Biochemist: The target is the bacterial ribosomal silencing factor RsfS: MEMSAEKLVQLIAQRVYDRKGFNIMAIDVREVSSITDFLLIAEGNIERHVVAISEDIQDCMREIGEKPFRVEGRENGDWLVLDYLNIMIHLFIPEMREKYQLEKLWSNGKIVDLHIETDKSKSNAI

The starting minibinder is: SPEIDRKIDELAKKIAALDEKLAAEFRKFVEIQSDDEDEEDADEFLAVVIAFFAMLYGRALYLKNQ

In silico complex, binder last:
């Protein structure tokens, strides 16, 4: 990965927000997990929205030369995983996220300070 | 359910042989479900957990062998 994983997490989080994904968080898990370096967790409102967000992420990542090692859960869309090795992305519908609260598994990780530009934030960028 | 319990035991053994930190993560996830109020909801959650950790196991095995 040419871009730093931290910068890439910011880019992905921004794309999720731009596609109306919500409850976006990222966790630095390098000290508490052997699976990946960073987790990004977010929601889409229904299964089809989750799938659409995942496809947009993959499009964005392909443009910078990154392809996923594995994609899981695309057929159902209630819990979808994009595995980019150093970054693992979890997309849920709200029912799945609320019922299982899977982000608690990594509560010992370090929350990443995400700087997502909203419409208000973007007007300041002139 | 006996089928879900068998899958958990089977997967737990595979993970433990490969990556003990991942095995600890799997056990934590299974323990969260042991507090669930409804057996049908418990099986549904555990099926999701099994699918997720089976994917992680395959990933870990691939990375170890490359």
């Amino acid at each position: 990965m040419e871009m730093s994983a931290e910068k890439l997490v910011q880019l992905i989080a921004q794309r999720v927000y731009d596609r109306k994904g919500f409850n976006i968080m990222a966790i630095d898990v390098r000290e508490v997990s052997s699976i990946t370096d960073f987790l990004l967790i977010a929601e889409g409102n229904i299964e089809r929205h989750v799938v659409a967000i995942s496809e947009d992420i993959q499009d964005c990542m392909r443009e910078i030369g990154e392809k996923p090692f594995r994609v899981e859960g695309r057929e159902n869309g209630d819990w979808l995983v994009l595995d980019y090795l150093n970054i693992m992305i979890h997309l849920f519908i709200p029912e799945m996220r609320e019922k299982y609260q899977l982000e608690k598994l990594w509560s010992n990780g370090k929350i990443v300070d995400l700087h997502i530009e909203t419409d208000k934030s973007k007007s300041n960028a002139i | 359910s006996p089928e879900i319990d068998r899958k958990i035991d089977e997967l737990a053994k595979k993970i433990a042989a490969l990556d003990e930190k991942l095995a600890a993560e799997f056990r934590k996830f299974v323990e969260i479900q042991s507090d669930d109020e409804d057996e049908e909801d418990a099986d549904e959650f555990l099926a999701v957990v099994i699918a997720f950790f089976a994917m992680l196991y395959g990933r870990a095995l691939y990375l170890k062998n490359q």

Structural biologist: All the structures and effects on binding here are computed predictions, not laboratory measurements.

Biochemist: The first mutant changes the binder's F to Y at position 29, V to T at 48 and L to W at 56. F29 rests on target L102 and L105, V48 on W79, and L56 on I35 and M88. Do these substitutions help or hurt?

Structural biologist: They hurt predicted binding, and the binder has no reliable placement. Extra polarity or bulk may disturb these hydrophobic contacts, but no substitution can be singled out.

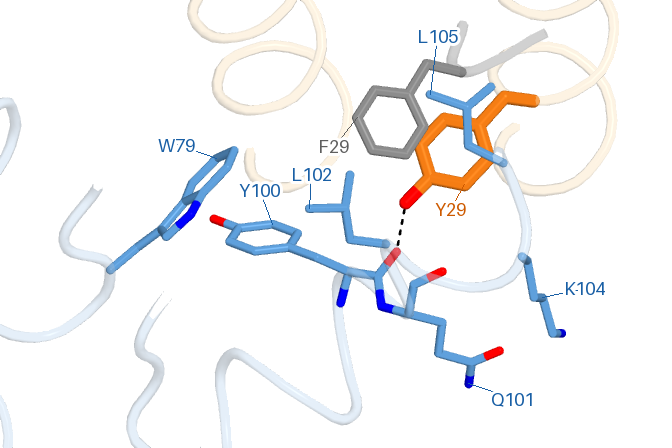
F to Y at binder position 29 near target Y100, L102 and L105, with the old side chain gray, the new one orange and target residues blue. These views use one predicted model apiece and draw its polar contacts as dashes; the discussion ignores those that don't recur across predictions.

Biochemist: Binder F52, in helix 3, lies against target V81, M88, H90 and W106. What verdict would you give F to K at position 52?

Structural biologist: Unfavourable; predicted binding goes down. The bound arrangement is uncertain, but a charged lysine probably suits this largely nonpolar patch poorly.

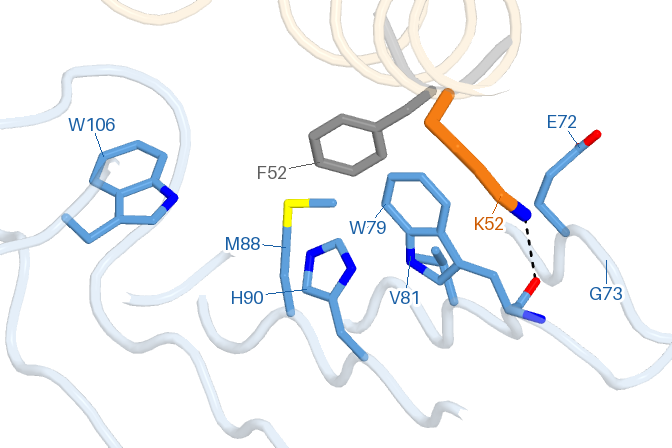
F to K at binder position 52, with target V81, M88, H90 and W106.

Biochemist: Binder S1, in the terminal loop, has no consistent target contact. How does S to D at position 1 compare with the parent?

Structural biologist: It is predicted to bind much as the parent does. Aspartate finds no partner either, which may be why. The starting design remains the parent.

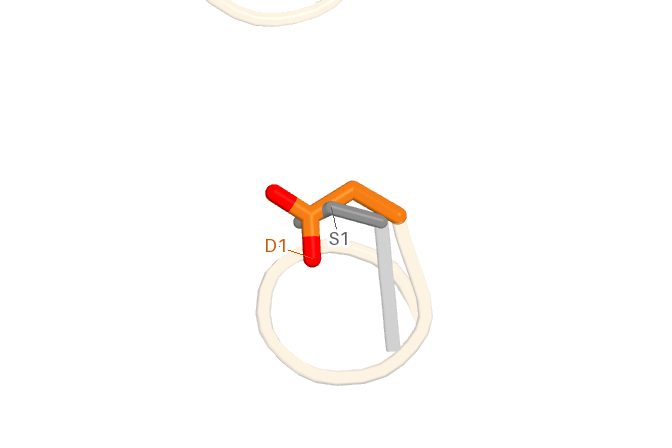
S to D at binder position 1, with the old binder overlaid on the new pose.

Biochemist: Take E to P at position 20, Q to N at 33 and D to G at 41. Binder E20 and Q33 have no regular partners, while D41 grazes target K99. Is binding lost?

Structural biologist: No, it's predicted to increase, and this becomes the parent. Binder N33 brushes target K99 and Y100, while P20 and G41 make no lasting contact. Elsewhere, binder E25 gains packing on target W106, F29 on Y100 and F45 on K99. The helices may settle differently, though no single substitution can take the credit.

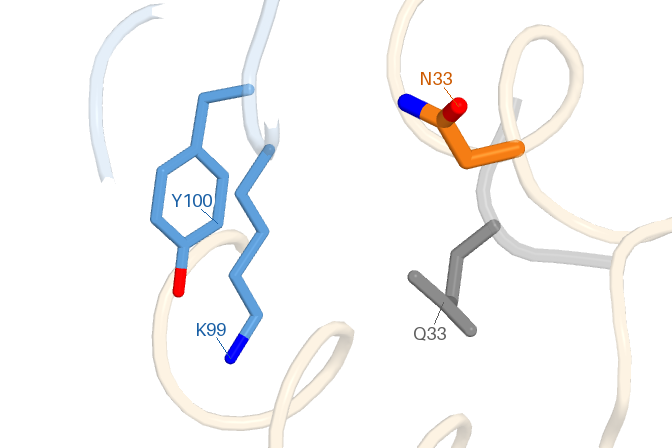
Q to N at binder position 33, with target K99 and Y100.

Biochemist: Next come D to H at position 19, N to E at 33 and F to V at 52. Binder D19 hydrogen-bonds to target S34, N33 skims K99 and Y100, and F52 now sits on W79 and H90. Tell me plainly whether this helps or harms.

Structural biologist: It harms predicted binding greatly, leaving no trustworthy complex. Losing the aromatic ring or the loop's hydrogen bond could matter, but the effects can't be separated.

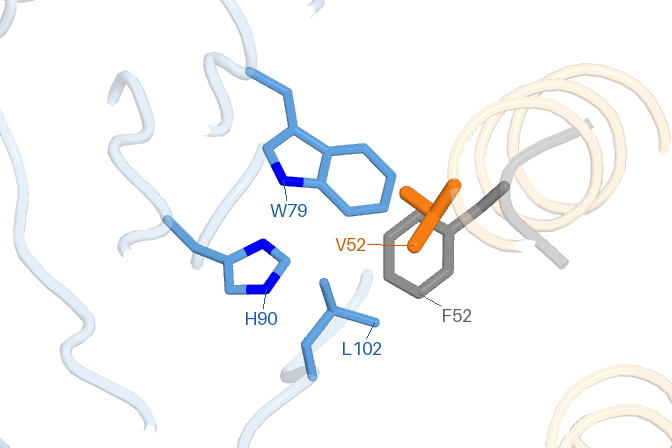
F to V at binder position 52, with target W79, H90 and L102.

Biochemist: Binder I32, in helix 2, only just reaches target K104. Does I to S at position 32 help or hurt?

Structural biologist: It hurts, in the prediction. Serine keeps no contact, although binder R59 gains packing on target F69 and L85. Losing so light a touch doesn't readily explain the decline.

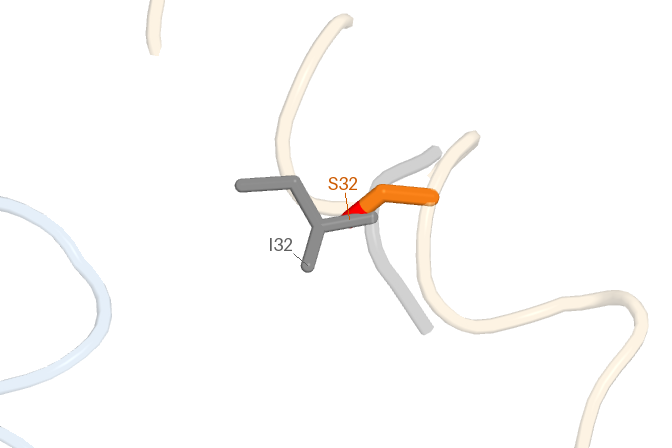
I to S at binder position 32, with the old binder overlaid on the new pose.

Biochemist: Binder R59, in helix 3, packs against target D83, forms a salt bridge with it, and hydrogen-bonds to the backbone of I35 and L85. Your verdict on R to K at position 59?

Structural biologist: Neutral; predicted binding is about flat, so the parent keeps arginine. Lysine retains those interactions and adds packing on target I35, F69 and L85. Other contacts shift both ways: binder M55 gains target V81, for example, while binder F45 loses target K99 and Y100. Either long, positive side chain seems to serve.

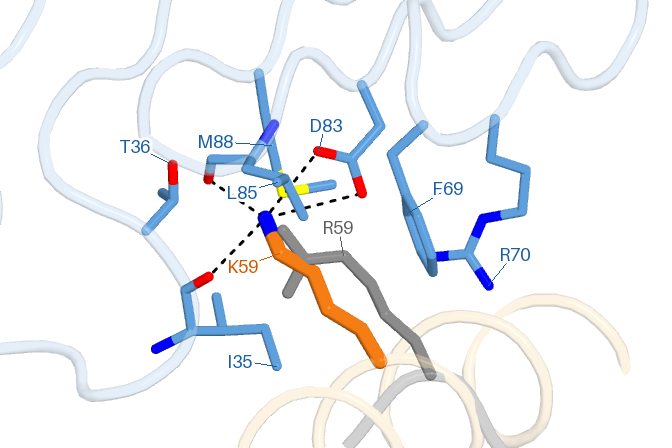
R to K at binder position 59, with target I35, F69, D83 and L85.

Biochemist: Binder F45, also in helix 3, leans on target K99 and Y100. How does F to L at position 45 compare with the parent?

Structural biologist: It is predicted to bind more tightly, and is carried forward. Leucine keeps both partners, and binder I32 gains contact with target L105. A ring appears unnecessary here, and a smaller side chain may let the neighbouring helix fit better.

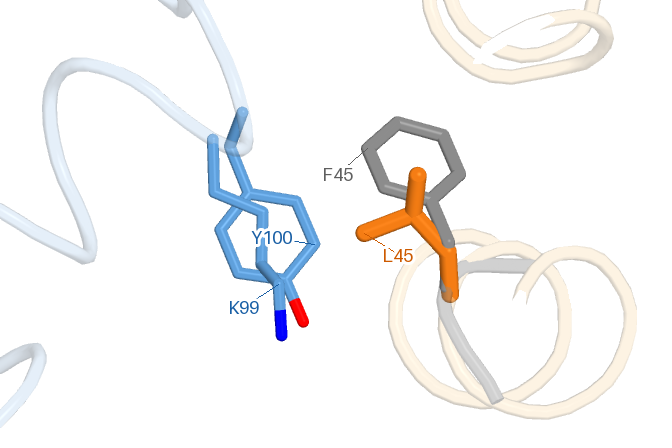
F to L at binder position 45, with target K99 and Y100.

Biochemist: Binder R59 still pairs with target D83 and the backbone of I35 and L85. Is binding lost with R to S at position 59?

Structural biologist: Yes, predicted binding declines sharply, with no dependable docking. Serine is short and uncharged, so it presumably cannot maintain the network that arginine and lysine both make.

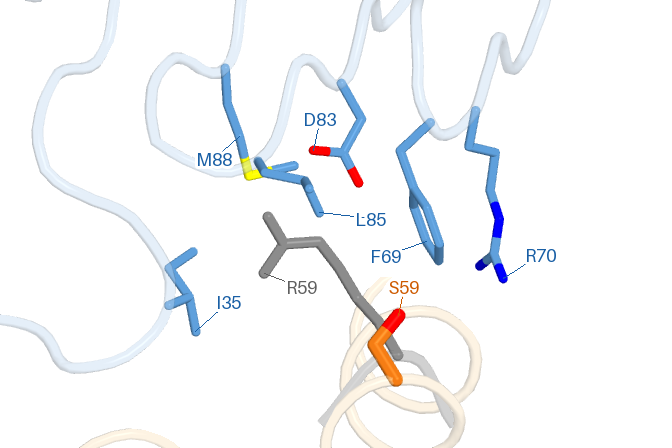
R to S at binder position 59, overlaid on the parent's pose, with target I35, D83 and L85.

Biochemist: Binder E25, in helix 2, both packs against and hydrogen-bonds to target S33 and W106. Plainly, does E to D at position 25 help or harm?

Structural biologist: It helps predicted binding, and joins the parent. Aspartate keeps only the hydrogen bond to target W106, so the contacts alone don't explain the gain. Perhaps the shorter side chain gives up less freedom on binding.

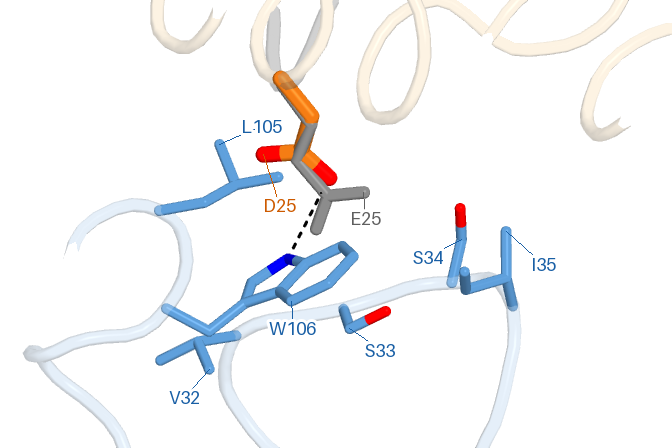
E to D at binder position 25, with target S33 and W106.

Biochemist: Binder K21, in the same helix, runs along the target loop at V32, S33 and S34. Does K to F at position 21 help or hurt?

Structural biologist: It hurts predicted binding badly. Phenylalanine makes no persistent contact with the target. A flexible lysine can probably follow this partly polar loop in a way that a rigid ring cannot.

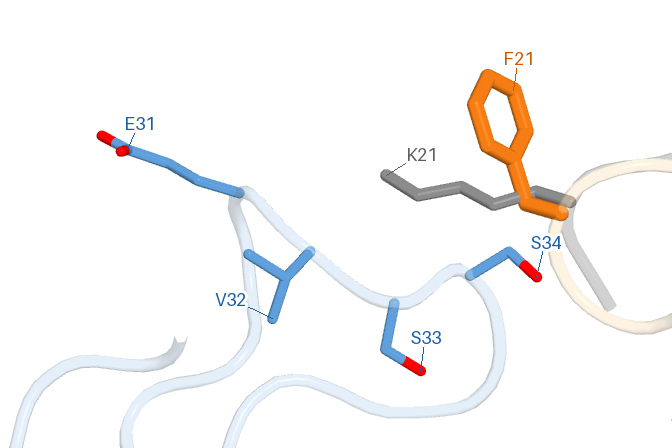
K to F at binder position 21, with target E31, V32, S33 and S34.

Biochemist: Binder F29, in helix 2, now nestles against target Y100, L102 and L105. What is the verdict on F to M at position 29?

Structural biologist: Unfavourable; modelled binding falls. Methionine keeps the target leucines but loses Y100, suggesting that a broad aromatic ring spans this patch better.

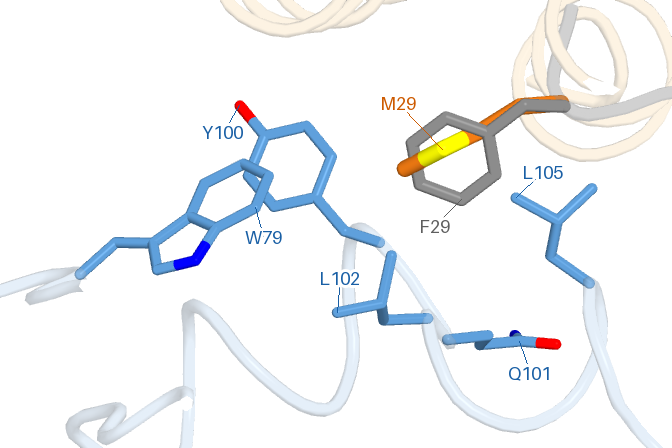
F to M at binder position 29, with target Y100, L102 and L105.

Biochemist: Consider L to A at position 22, K to D at 28 and F to L at 52. Binder L22 touches target I35, K28 lies on L105 and hydrogen-bonds to its backbone, and F52 meets W79, H90 and L102. How does this mutant compare?

Structural biologist: It is predicted to bind far more weakly than the parent, and its position on the target is unresolved. Each substitution shrinks a contacting side chain, and one reverses a charge, so any could contribute.

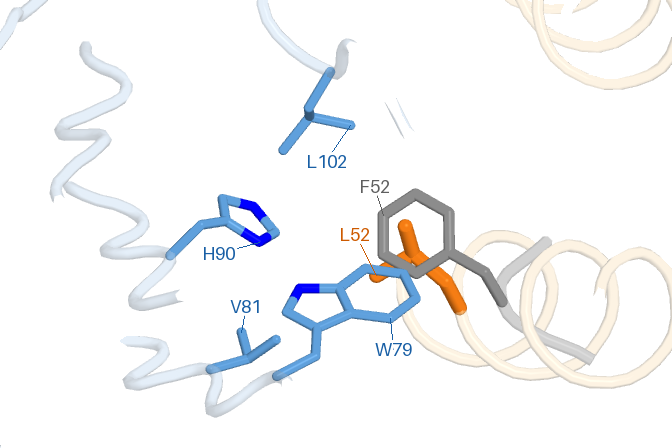
F to L at binder position 52, with target W79, H90 and L102.

Biochemist: Now I to V at position 32, V to I at 48 and L to E at 63. Binder I32 contacts target K104 and L105, V48 contacts W79 and Y100, and L63 contacts F69 and L85. Is binding lost?

Structural biologist: Yes, predicted binding drops steeply, and no convincing complex emerges. A charge beside hydrophobic target F69 and L85 is a plausible cause, but the two conservative substitutions can't be cleared.

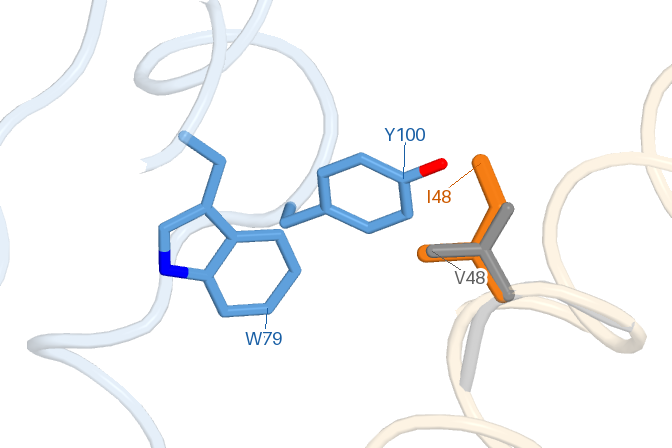
V to I at binder position 48, overlaid on the parent's pose, with target W79 and Y100.

Biochemist: Binder F53, in helix 3, presses on target L105. Tell me whether F to M at position 53 helps or harms.

Structural biologist: It harms predicted binding. Methionine no longer holds that contact, perhaps because it lacks the ring's bulk and rigidity.

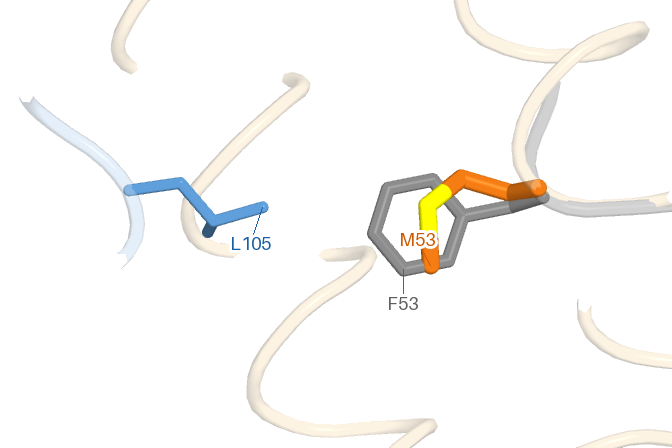
F to M at binder position 53, with target L105.

Biochemist: With binder F29 against target Y100, L102 and L105, does F to Y at position 29 alone help or hurt?

Structural biologist: Neither, by prediction, so phenylalanine stays. Tyrosine keeps that packing and adds a hydrogen bond to the backbone of target Y100, which may only repay the cost of taking its hydroxyl out of water. This points toward position 48 or 56 in the first mutant, although the parent differs.

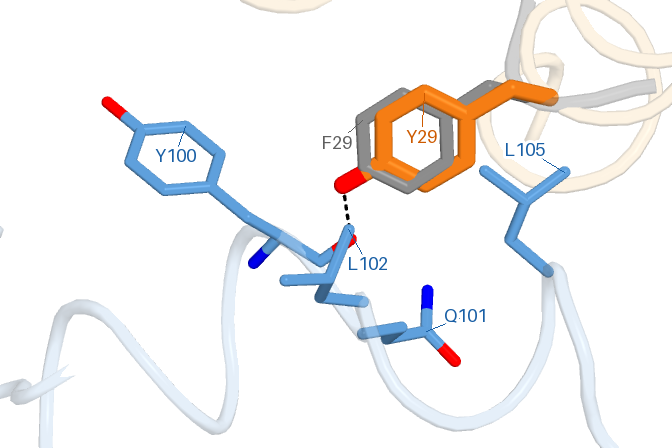
F to Y at binder position 29, with target Y100, Q101, L102 and L105.

Biochemist: Binder L45 rests against target K99 and Y100. What verdict would you give L to Q at position 45?

Structural biologist: Strongly favourable; predicted binding goes up greatly, and the substitution is kept. Glutamine preserves the packing and hydrogen-bonds to the backbone of target K99. Its amide probably satisfies a polar group that neither phenylalanine nor leucine can.

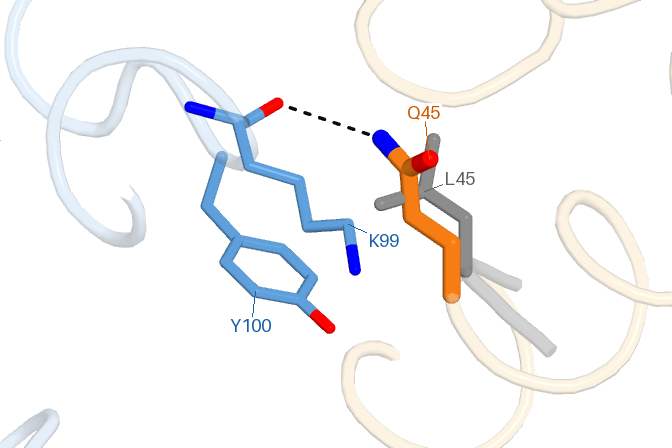
L to Q at binder position 45, with target K99 and Y100.

Biochemist: Which design comes out best overall?

Structural biologist: That mutant, which is predicted to bind far better than the start. It carries P20, D25, N33, G41 and Q45: SPEIDRKIDELAKKIAALDPKLAADFRKFVEINSDDEDEEGADEQLAVVIAFFAMLYGRALYLKNQ

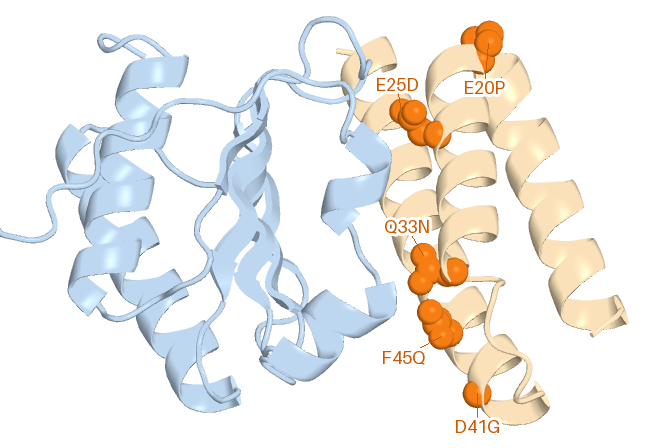
The final complex, with the target pale blue, the binder pale orange and side chains that differ from the start as orange spheres.

Biochemist: What does this target want from a binder?

Structural biologist: The predictions favour a hydrophobic centre on helices 2 and 3. That means an aromatic ring at binder position 29 against target Y100, L102 and L105, with phenylalanines at 52 against W79 and H90 and at 53 against L105. Binder L22, I32, V48, L56 and L63 extend this surface, though most are changed only in combination.

Around it, they favour well-fitted polar side chains: lysine at binder position 21 along the target loop near V32, aspartate at 25 for target W106, glutamine at 45 for the backbone of target K99, and arginine or lysine at 59 for target D83. In the binder, they argue against methionine at 29 or 53, lysine at 52, phenylalanine at 21, and serine at 32 or 59.